Mutations in an antibody Fv against a bacterial methyltransferase

The target was a bacterial class I SAM-dependent methyltransferase.

Target sequence: MAGPAIPERLVWTIDQLDVRPTDRLLEIGCGRGIAVSLICDRLTTGSITAIDRSPVAIKAAQARNRDHIAAGRAAFHALALADTNFAKSGFDKIFAVNVNVFWTDGTRALAAVRNMLAPPGVLHLVYQPPTARQLTTLTGKLAPALARSGFSVDEPLVVEGGTPLLCISGRIPMTAPDRRQT

Starting Fv, numbered sequentially along each of VH and VL: VH: QVQLVQSGAEVKKPGSSVKVSCKASGGTSDKQAIGWVRQAPGQGLEWVGSVLPAFNEANYARKFQGRVTITADKSSNIAYMELTSLRFEDTAVYYCARDEDPDYGYYYSFGPVDMDVWGQGTTVTVSS VL: QSALTQPPSASGSPGQSVTISCTGTYNDLGDDNFVSWYQQHAGKVPKLMIFEDEKRPSGVPDRFSGSKSGNTASLTVSGLQAEDEADYYCSSLYYSGTRLVFGGGTKLTVL

Backbone model:
Amino acid sequence: MAGPAIPERLVWTIDQLDVRPTDRLLEIGCGRGIAVSLICDRLTTGSITAIDRSPVAIKAAQARNRDHIAAGRAAFHALALADTNFAKSGFDKIFAVNVNVFWTDGTRALAAVRNMLAPPGVLHLVYQPPTARQLTTLTGKLAPALARSGFSVDEPLVVEGGTPLLCISGRIPMTAPDRRQT
Amino acid sequence: QVQLVQSGAEVKKPGSSVKVSCKASGGTSDKQAIGWVRQAPGQGLEWVGSVLPAFNEANYARKFQGRVTITADKSSNIAYMELTSLRFEDTAVYYCARDEDPDYGYYYSFGPVDMDVWGQGTTVTVSS
Amino acid sequence: QSALTQPPSASGSPGQSVTISCTGTYNDLGDDNFVSWYQQHAGKVPKLMIFEDEKRPSGVPDRFSGSKSGNTASLTVSGLQAEDEADYYCSSLYYSGTRLVFGGGTKLTVL
């Protein structure tokens, strides 16, 4: 699959995920499936499900990952997060790289993700903004939104300088508060 | 039903500055980036830069870095583009544009991906 | 100086199909880019015809289609009509949000 070296944002993201061989993962906004390919090399009995609303991206992601799909390690769907039915799927790790919905309409998106995670599950939201100033602005929007949605929010991980990177992680506590939707 | 209405034509001398405004109405959102695109007479489209009003932070094309400032005032729904140290080749029609549909898909972006709502254009003429 | 290369002109007769190409490097048109196409009639503002490589906005006829393969994007206009005579620009948004680039434009003449 032609192209330059693996994007720095994805190398860094995979380091933060600490993928275990048995993990069940969901990637939101998978693009052309580069991260899925790298993660599948770390899985034995685990699996990754990946979504992107672009059918073109999903077709390319499936072609890139055809051997992993055949082995049962990867599955791809051309869906937006809002159109999924993954509630109670029990993912160990969910991650998204540069996905806007979490800062533009975070309440519904975070509630949906929370219902997809198994305790003790974790959500990783990764951003590569154009400037380092946006790292603080994104943190200020996302960390409180995660906390309001019932996540235990980790200290944000930040890389400043020429390639600004942010990872905000939220964990499901073992005894999560009772939340009812009205 | 988003509409973008720009300020009127400007005639400027070399070395001066121009500030063009772009007011959004109807279905406005501070989460949609506003892009600025110019077109010199008989030439193609050229991206100048974009601003995301929610952050009031801009990103500029390299050619304009240092001469352009793009800002947004969320309370009035007006974005501004100011270009300084004007030259004769800055003579152009300057457009603001944005995506009418706020669905960004899955990617974070500082520029509009789908510029389907355009202002009427502001003609800036640099002459002596 | 455009990062994206388009032919400067194209032509076809009414009812024919014309394809306009848009080429760039992997960084400008590869896996991490979204391609759009704009139509501009003389003296008018640009109009979005294709976004996300192949999608049409509401109200754009299905005789306009887009595709991307490798580092080449294409706009195909089938069943040419007189009103299709215009300038056509491709654009590409870098996934990181730092850059939006346009092609140099193609003047489409309907003979």
């Amino acid at each position: 699959m032609a192209g330059p070296a693996i994007p720095e944002r994805l190398v860094w993201t995979i380091d933060q995920l600490d993928v275990r061989p048995t993990d069940r993962l969901l990637e939101i906004g998978c693009g052309r499936g580069i991260a899925v390919s790298l993660i599948c090399d770390r899985l034995t009995t685990g699996s990754i499900t990946a979504i992107d609303r672009s059918p073109v991206a999903i077709k390319a992601a499936q072609a890139r990952n055809r051997d992993h799909i055949a082995a049962g390690r990867a599955a791809f769907h051309a869906l937006a997060l809002a159109d999924t039915n993954f509630a109670k799927s029990g993912f160990d790790k969910i991650f998204a790289v540069n996905v806007n919905v979490f800062w533009t309409d975070g309440t519904r998106a975070l509630a949906a993700v929370r219902n997809m995670l198994a305790p003790p599950g974790v959500l990783h939201l990764v951003y590569q903004p154009p400037t380092a100033r946006q790292l603080t602005t994104l943190t200020g929007k996302l960390a409180p939104a995660l906390a309001r949605s019932g996540f235990s929010v980790d200290e944000p991980l930040v890389v400043e300088g020429g390639t600004p990177l942010l990872c905000i992680s939220g964990r499901i506590p073992m005894t999560a508060p009772d939340r009812r939707q009205t | 039903q988003v509409q973008l209405v720009q300020s009127g034509a400007e005639v400027k001398k070399p070395g001066s500055s121009v500030k063009v405004s772009c007011k959004a109405s109807g279905g406005t959102s501070d989460k949609q980036a506003i892009g600025w695109v110019r077109q010199a007479p008989g030439q193609g489209l050229e991206w100048v830069g974009s601003v995301l009003p929610a952050f009031n932070e801009a990103n500029y094309a390299r050619k304009f870095q240092g001469r352009v400032t793009i800002t947004a005032d969320k309370s009035s729904n007006i974005a501004y583009m100011e270009l300084t140290s004007l030259r004769f080749e800055d003579t152009a029609v300057y457009y603001c544009a944005r995506d009418e549909d706020p669905d960004y898909g899955y990617y974070y972006s500082f520029g509009p991906v789908d510029m389907d709502v355009w202002g009427q254009g502001t003609t800036v003429t640099v002459s002596s | 100086q455009s990062a994206l290369t388009q032919p400067p002109s194209a032509s076809g007769s009414p009812g024919q199909s014309v394809t306009i190409s848009c080429t760039g490097t992997y960084n400008d048109l590869g896996d991490d880019n979204f391609v759009s196409w704009y139509q501009q009639h003389a003296g008018k503002v640009p109009k979005l015809m294709i976004f996300e490589d192949e999608k049409r906005p509401s109200g754009v006829p299905d005789r306009f289609s887009g595709s991307k393969s490798g580092n080449t994007a294409s706009l195909t206009v089938s069943g040419l009509q007189a009103e299709d005579e215009a300038d056509y620009y491709c654009s590409s948004l870098y996934y990181s949000g730092t850059r939006l680039v346009f092609g140099g434009g193609t003047k489409l003449t309907v003979l």

Every structure and outcome here came from computational prediction, and none was measured in an assay.

In trial 1, under VH F55→N + VH Y107→E, predicted affinity fell sharply. VH F55 had rested against target W103, Q134, T137, L138 and K141, while VH Y107 had hydrogen-bonded to target G31 and N100. The variant could not be placed reliably, so its contacts were unknown. A small polar asparagine may have suited the largely nonpolar patch poorly, but the two mutations were not tested apart.

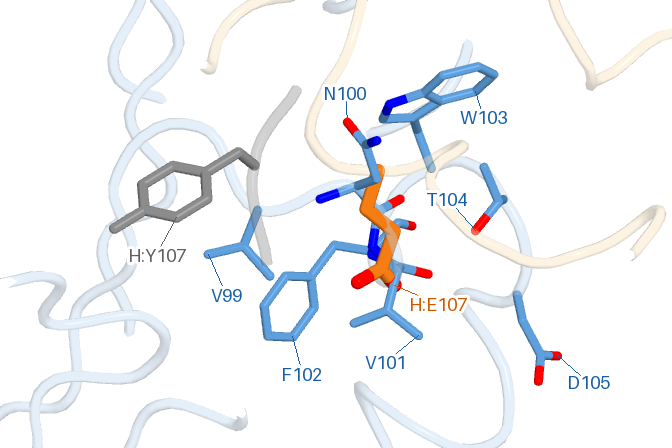
VH Y107→E overlaid on the earlier pose near target V99, N100 and W103, with the old side chain gray, the new one orange and target residues blue. Dashes in these pictures mark polar contacts in a single prediction; the description keeps to bonds found in a majority of the models.

Trial 2 made VH F55→L + VH E57→D + VH Y104→R + VL T98→V: a better predicted binder. VH L55 kept nonpolar contact with target W103, Q134 and L138. VH D57 formed a salt bridge with target R133, which the longer glutamate had only leaned against. VL V98 stayed on target P130, and VH position 104 left target N100 to put a positive charge near target R53. Nearby, VH Y107 gained a hydrogen bond to the backbone of target L81. The salt bridge was a plausible contributor, though no mutation was isolated. All four entered the parent sequence, the base for further trials.

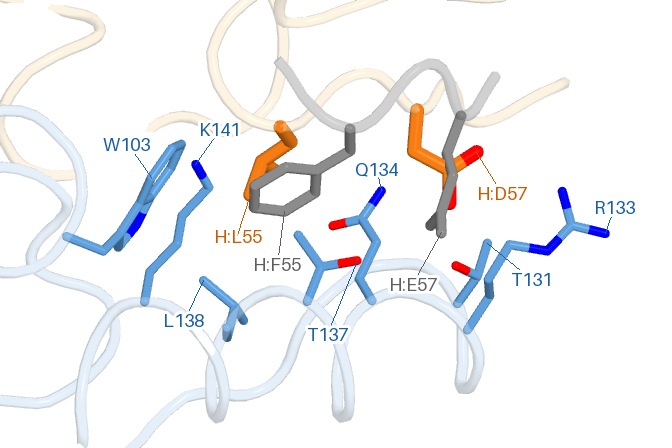
VH F55→L + VH E57→D with target W103, R133, Q134 and L138.

Trial 3 assessed VH R104→P + VH Y107→L + VL D32→N + VL Y94→F, and the variant was predicted to bind much less strongly than the parent sequence. VH Y107 had lain against target R53, A80 and V99, and VL D32 had paired with target R9, which VL Y94 only grazed. No dependable pose emerged. Neutralizing the aspartate or stiffening CDR-H3 with proline could each have been costly.

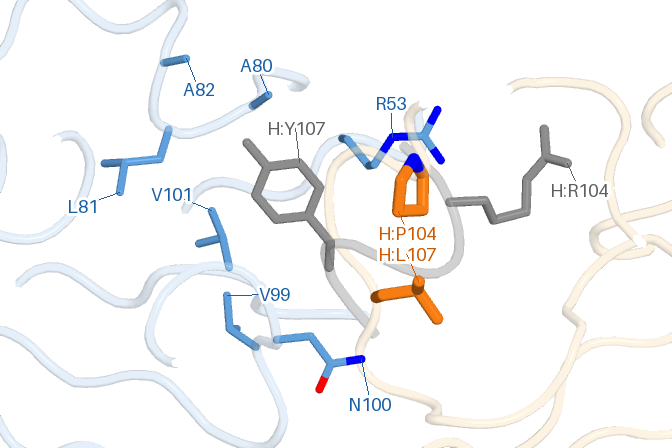
VH Y107→L + VH R104→P overlaid on the earlier pose near target R53, A80, L81 and V99.

In trial 4, VH L52→W + VL F34→H was predicted to be highly detrimental to binding. Tryptophan still met target W103, as VH L52 had, but histidine did not keep the contact of VL F34 with target R32. The neighboring bonds from VL D32 to target R9 and VL N33 to target R32 also disappeared. This suggested that CDR-L1 had loosened, although the added bulk in VH may have mattered too.

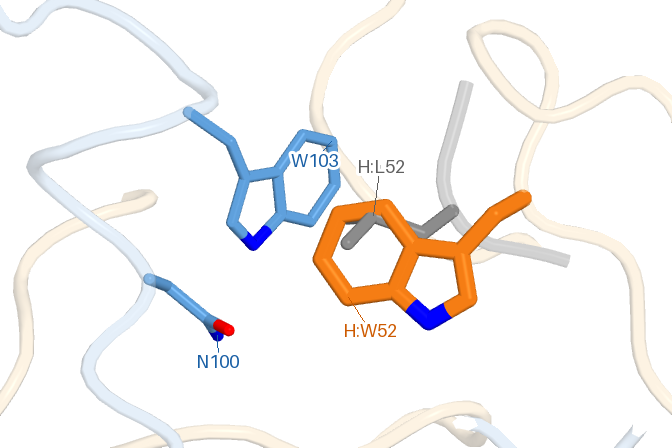
VH L52→W beside target N100 and W103.

In trial 5, under VH L52→M + VH Y107→F + VL G30→L + VL F34→S, modelled affinity dropped steeply. The mutations altered a contact with target W103, removed the hydroxyl from the tyrosine bonded to target L81, and both added bulk and removed a ring beside target R32. The variant's position was too uncertain to show which change mattered.

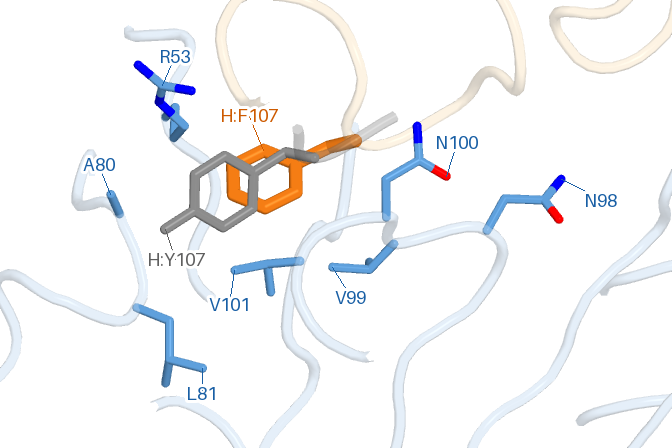
VH Y107→F with target R53, A80, L81 and V99.

Trial 6 made VH R104→G + VH Y107→S: essentially no change in predicted binding. Glycine removed the like charge near target R53. Serine gave up the tyrosine's contacts with target R53, A80, L81 and V99, and its backbone bonded to target N100 instead, while VH Y106 lost its own bond to that residue. Gains and losses may have balanced, and a ring at VH position 107 appeared dispensable here. The parent sequence was kept.

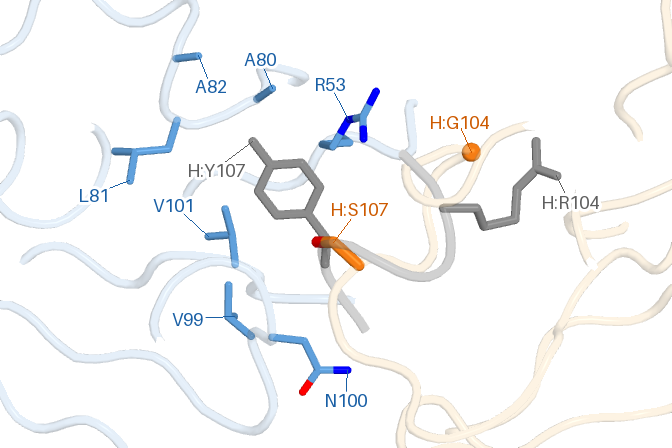
VH Y107→S + VH R104→G with target R53, L81, V99 and N100.

Trial 7 assessed VH D103→Y + VH F110→L + VL D32→I + VL Y95→L, and computed binding was far weaker than for the parent sequence. VH D103 had touched target R53, VH F110 had covered target P129 and P130, and VL Y95 had brushed target R9, the salt-bridge partner of VL D32. There was no trustworthy pose to compare. Removing two acids beside arginines, along with a ring suited to stacking on proline, offered several possible causes.

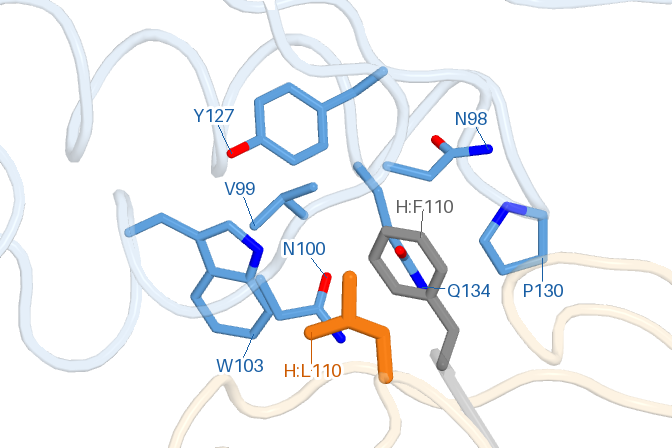
VH F110→L overlaid on the earlier pose near target W103, Y127, P130 and Q134.

In trial 8, VL D31→E was predicted to be detrimental relative to the parent sequence. Glutamate preserved both the backbone hydrogen bond to target R32 and the salt bridge with target R64, so the local contacts did not explain the decline. Farther away, VH Y107 lost target R53 and L81, and VH Y106 traded target V101 for G29. The extra methylene may have shifted how the Fv sat.

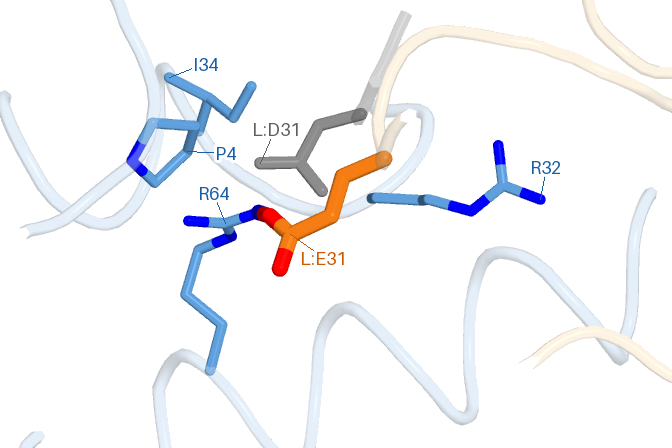
VL D31→E with target P4, R32, I34 and R64.

In trial 9, under VH D57→N + VH Y107→N + VL D31→F + VL F34→L, expected affinity moved far downward. The mutations took away the charges paired with target R133 and R64, as well as the rings against target R53 and R32. Losing two salt bridges was a reasonable explanation, but the complex was modelled too uncertainly to confirm it.

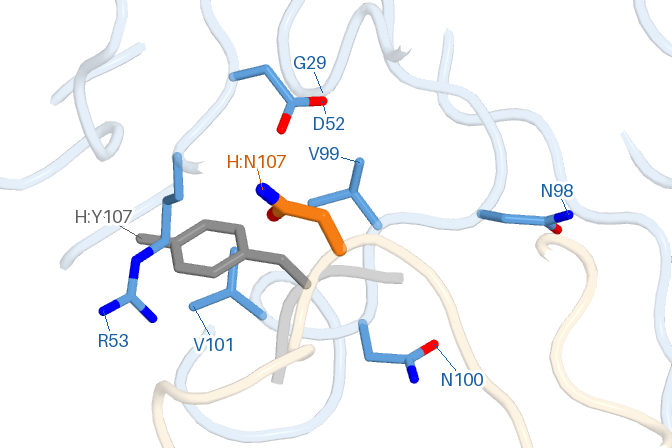
VH Y107→N with target D52, R53, V99 and N100.

Trial 10 made VH Y107→R + VL Y95→P: about the same predicted binding. Arginine left the tyrosine's site by target A80, L81 and V99 and only skimmed target D52 and N98. Proline sat more closely against target R9 than VL Y95 had. Elsewhere, VH K31 bonded to the backbone of target T104 and VH L55 reached target K141, perhaps offsetting the losses. Neither mutation was carried forward.

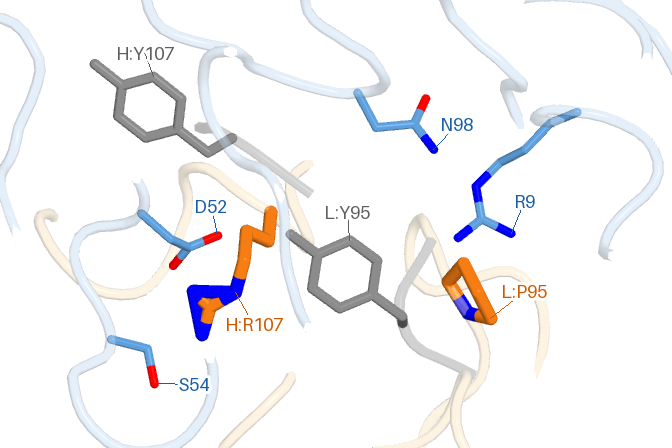
VH Y107→R + VL Y95→P near target R9, D52 and N98, with the earlier binder overlaid on the new pose.

Trial 11 assessed VH A58→S + VL S96→Y, and the variant was expected to bind much more weakly than the parent sequence. Both original residues had made only glancing contact. VH S58 gained a backbone hydrogen bond to target R133, and VL Y96 settled against target R9 and N98. These added contacts did not account for the result, though the larger side chains may have strained their loops.

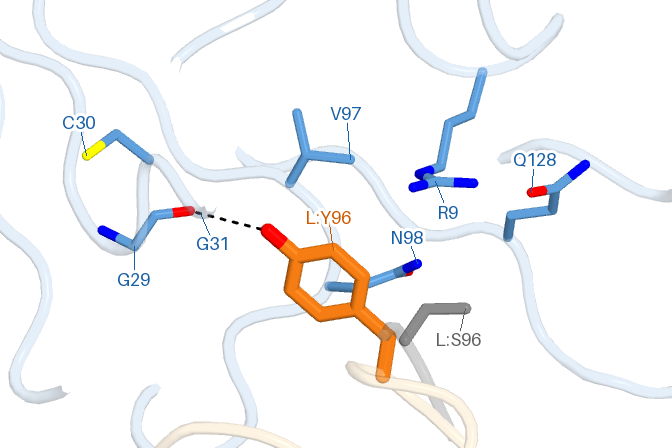
VL S96→Y with target R9, N98 and Q128.

In trial 12, VL D32→Y was computed to be harmful to binding. The salt bridge with target R9 gave way to ring contacts with target P7, L10 and I34. Because this mutation stood alone, it suggested that nonpolar packing here was worth less than pairing an acid with the arginine.

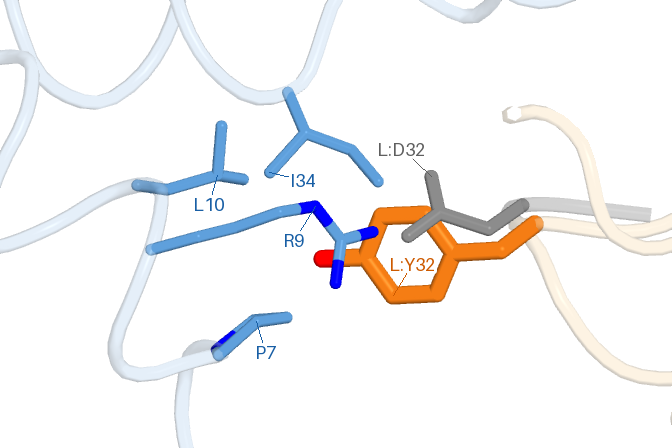
VL D32→Y with target P7, R9, L10 and I34.

In trial 13, under VH A58→G, predicted affinity rose. Alanine had lightly touched target T131 and Q134, and glycine brushed only T131. VH Y106 lost target V101 and VH Y107 lost its bond to target L81, so those contacts seemed inessential, and no new one explained the gain. Glycine may have let CDR-H2 relax next to the VH D57 salt bridge. The mutation joined the parent sequence.

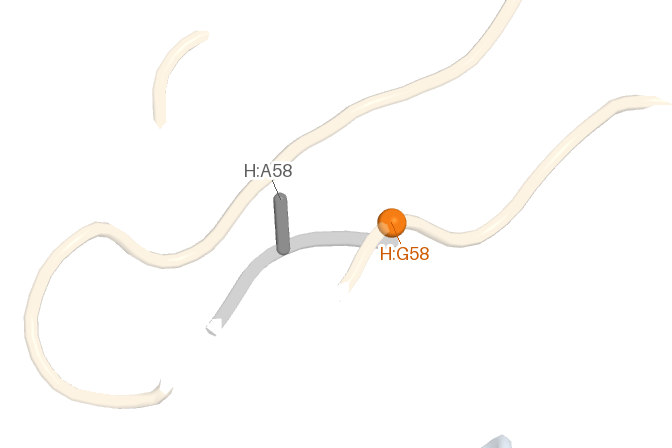
VH A58→G, with no target residue close enough to draw.

Trial 14 made VH Y108→L + VH S109→N + VL D32→E + VL N33→H: a worse predicted binder. Leucine touched target N98 more loosely than tyrosine had, although VH N109 gained a hydrogen bond to target N100. VL E32 kept the salt bridge with target R9, but VL H33 lost the backbone bond to target R32, and VL F34 also came away from that arginine. A looser hold on target R32 and N98 may have outweighed the gains.

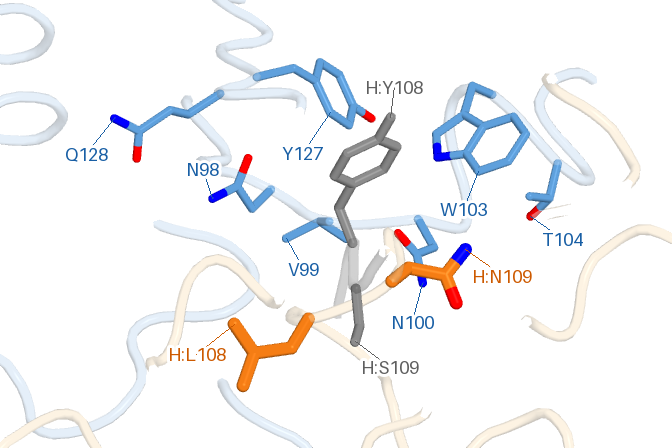
VH Y108→L + VH S109→N with target N98, N100, W103 and Y127.

Trial 15 assessed VH S109→A + VL K55→M, and the variant was predicted to bind more strongly than the parent sequence. Serine had scarcely reached target N100, whereas alanine bonded to it through the backbone and fitted against target N98. Neighboring VH F110 gained target Q128. VL position 55 went from grazing target P55 to resting on target V56, a natural partner for an uncharged, hydrophobic methionine. Either mutation could have helped, and both were kept.

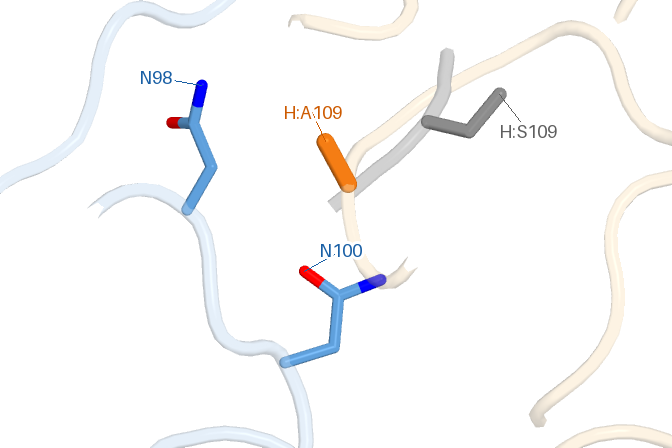
VH S109→A beside target N98 and N100.

In trial 16, VH Y106→F was predicted to be roughly neutral for binding. Tyrosine had lain against target G31 and D52, while phenylalanine met target I28, R53 and V99. Without its hydroxyl, the ring apparently found a more hydrophobic site of similar value. The parent sequence stayed as it was.

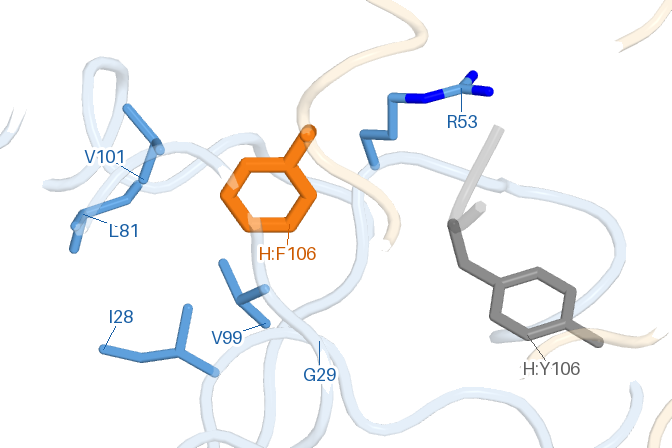
VH Y106→F near target I28, R53 and V99, with the earlier binder overlaid on the new pose.

The best design overall came from trial 15 and carried VH F55→L + VH E57→D + VH A58→G + VH Y104→R + VH S109→A + VL K55→M + VL T98→V. It was predicted to bind far better than the starting Fv, with a confidently modelled interface.

Final sequence: VH: QVQLVQSGAEVKKPGSSVKVSCKASGGTSDKQAIGWVRQAPGQGLEWVGSVLPALNDGNYARKFQGRVTITADKSSNIAYMELTSLRFEDTAVYYCARDEDPDRGYYYAFGPVDMDVWGQGTTVTVSS VL: QSALTQPPSASGSPGQSVTISCTGTYNDLGDDNFVSWYQQHAGKVPKLMIFEDEMRPSGVPDRFSGSKSGNTASLTVSGLQAEDEADYYCSSLYYSGVRLVFGGGTKLTVL

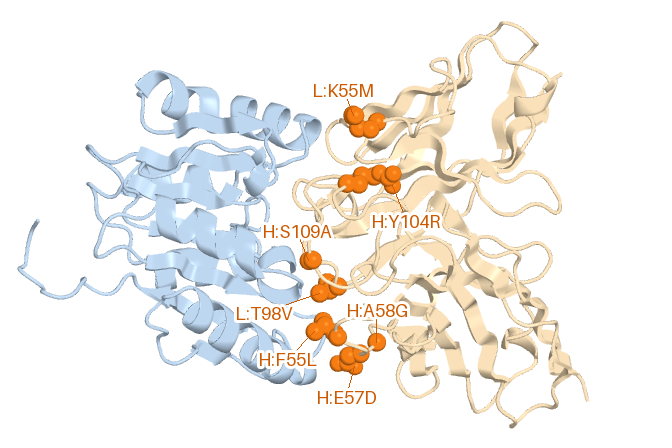
The final complex, with the target pale blue, the binder pale orange and side chains that differ from the start as orange spheres.

The predictions favored acids facing the target's arginines: VH D57 at target R133, VL D31 at target R64, VL D32 at target R9 and the unmutated VL D53 at target R32. The clearest evidence came from CDR-L1, where aspartate beat glutamate at VL position 31 and tyrosine at VL position 32. VL N33 and VL F34 also held target R32, and every variant that changed them fared worse, though always with other mutations present.

The favored nonpolar contacts were VH L52 and VH L55 on target W103, VH F110 and VL V98 around target P130, and VL M55 on target V56. Small residues were preferred at two sites, glycine at VH position 58 and, tested only alongside VL M55, alanine at VH position 109 beside target N98 and N100. VH position 106 accepted either tyrosine or phenylalanine, and VH position 107 tolerated serine or arginine in the pairs tried. The predictions argued against removing the CDR-L1 acids, disturbing the loop around target R32, or adding bulk merely to make more contacts.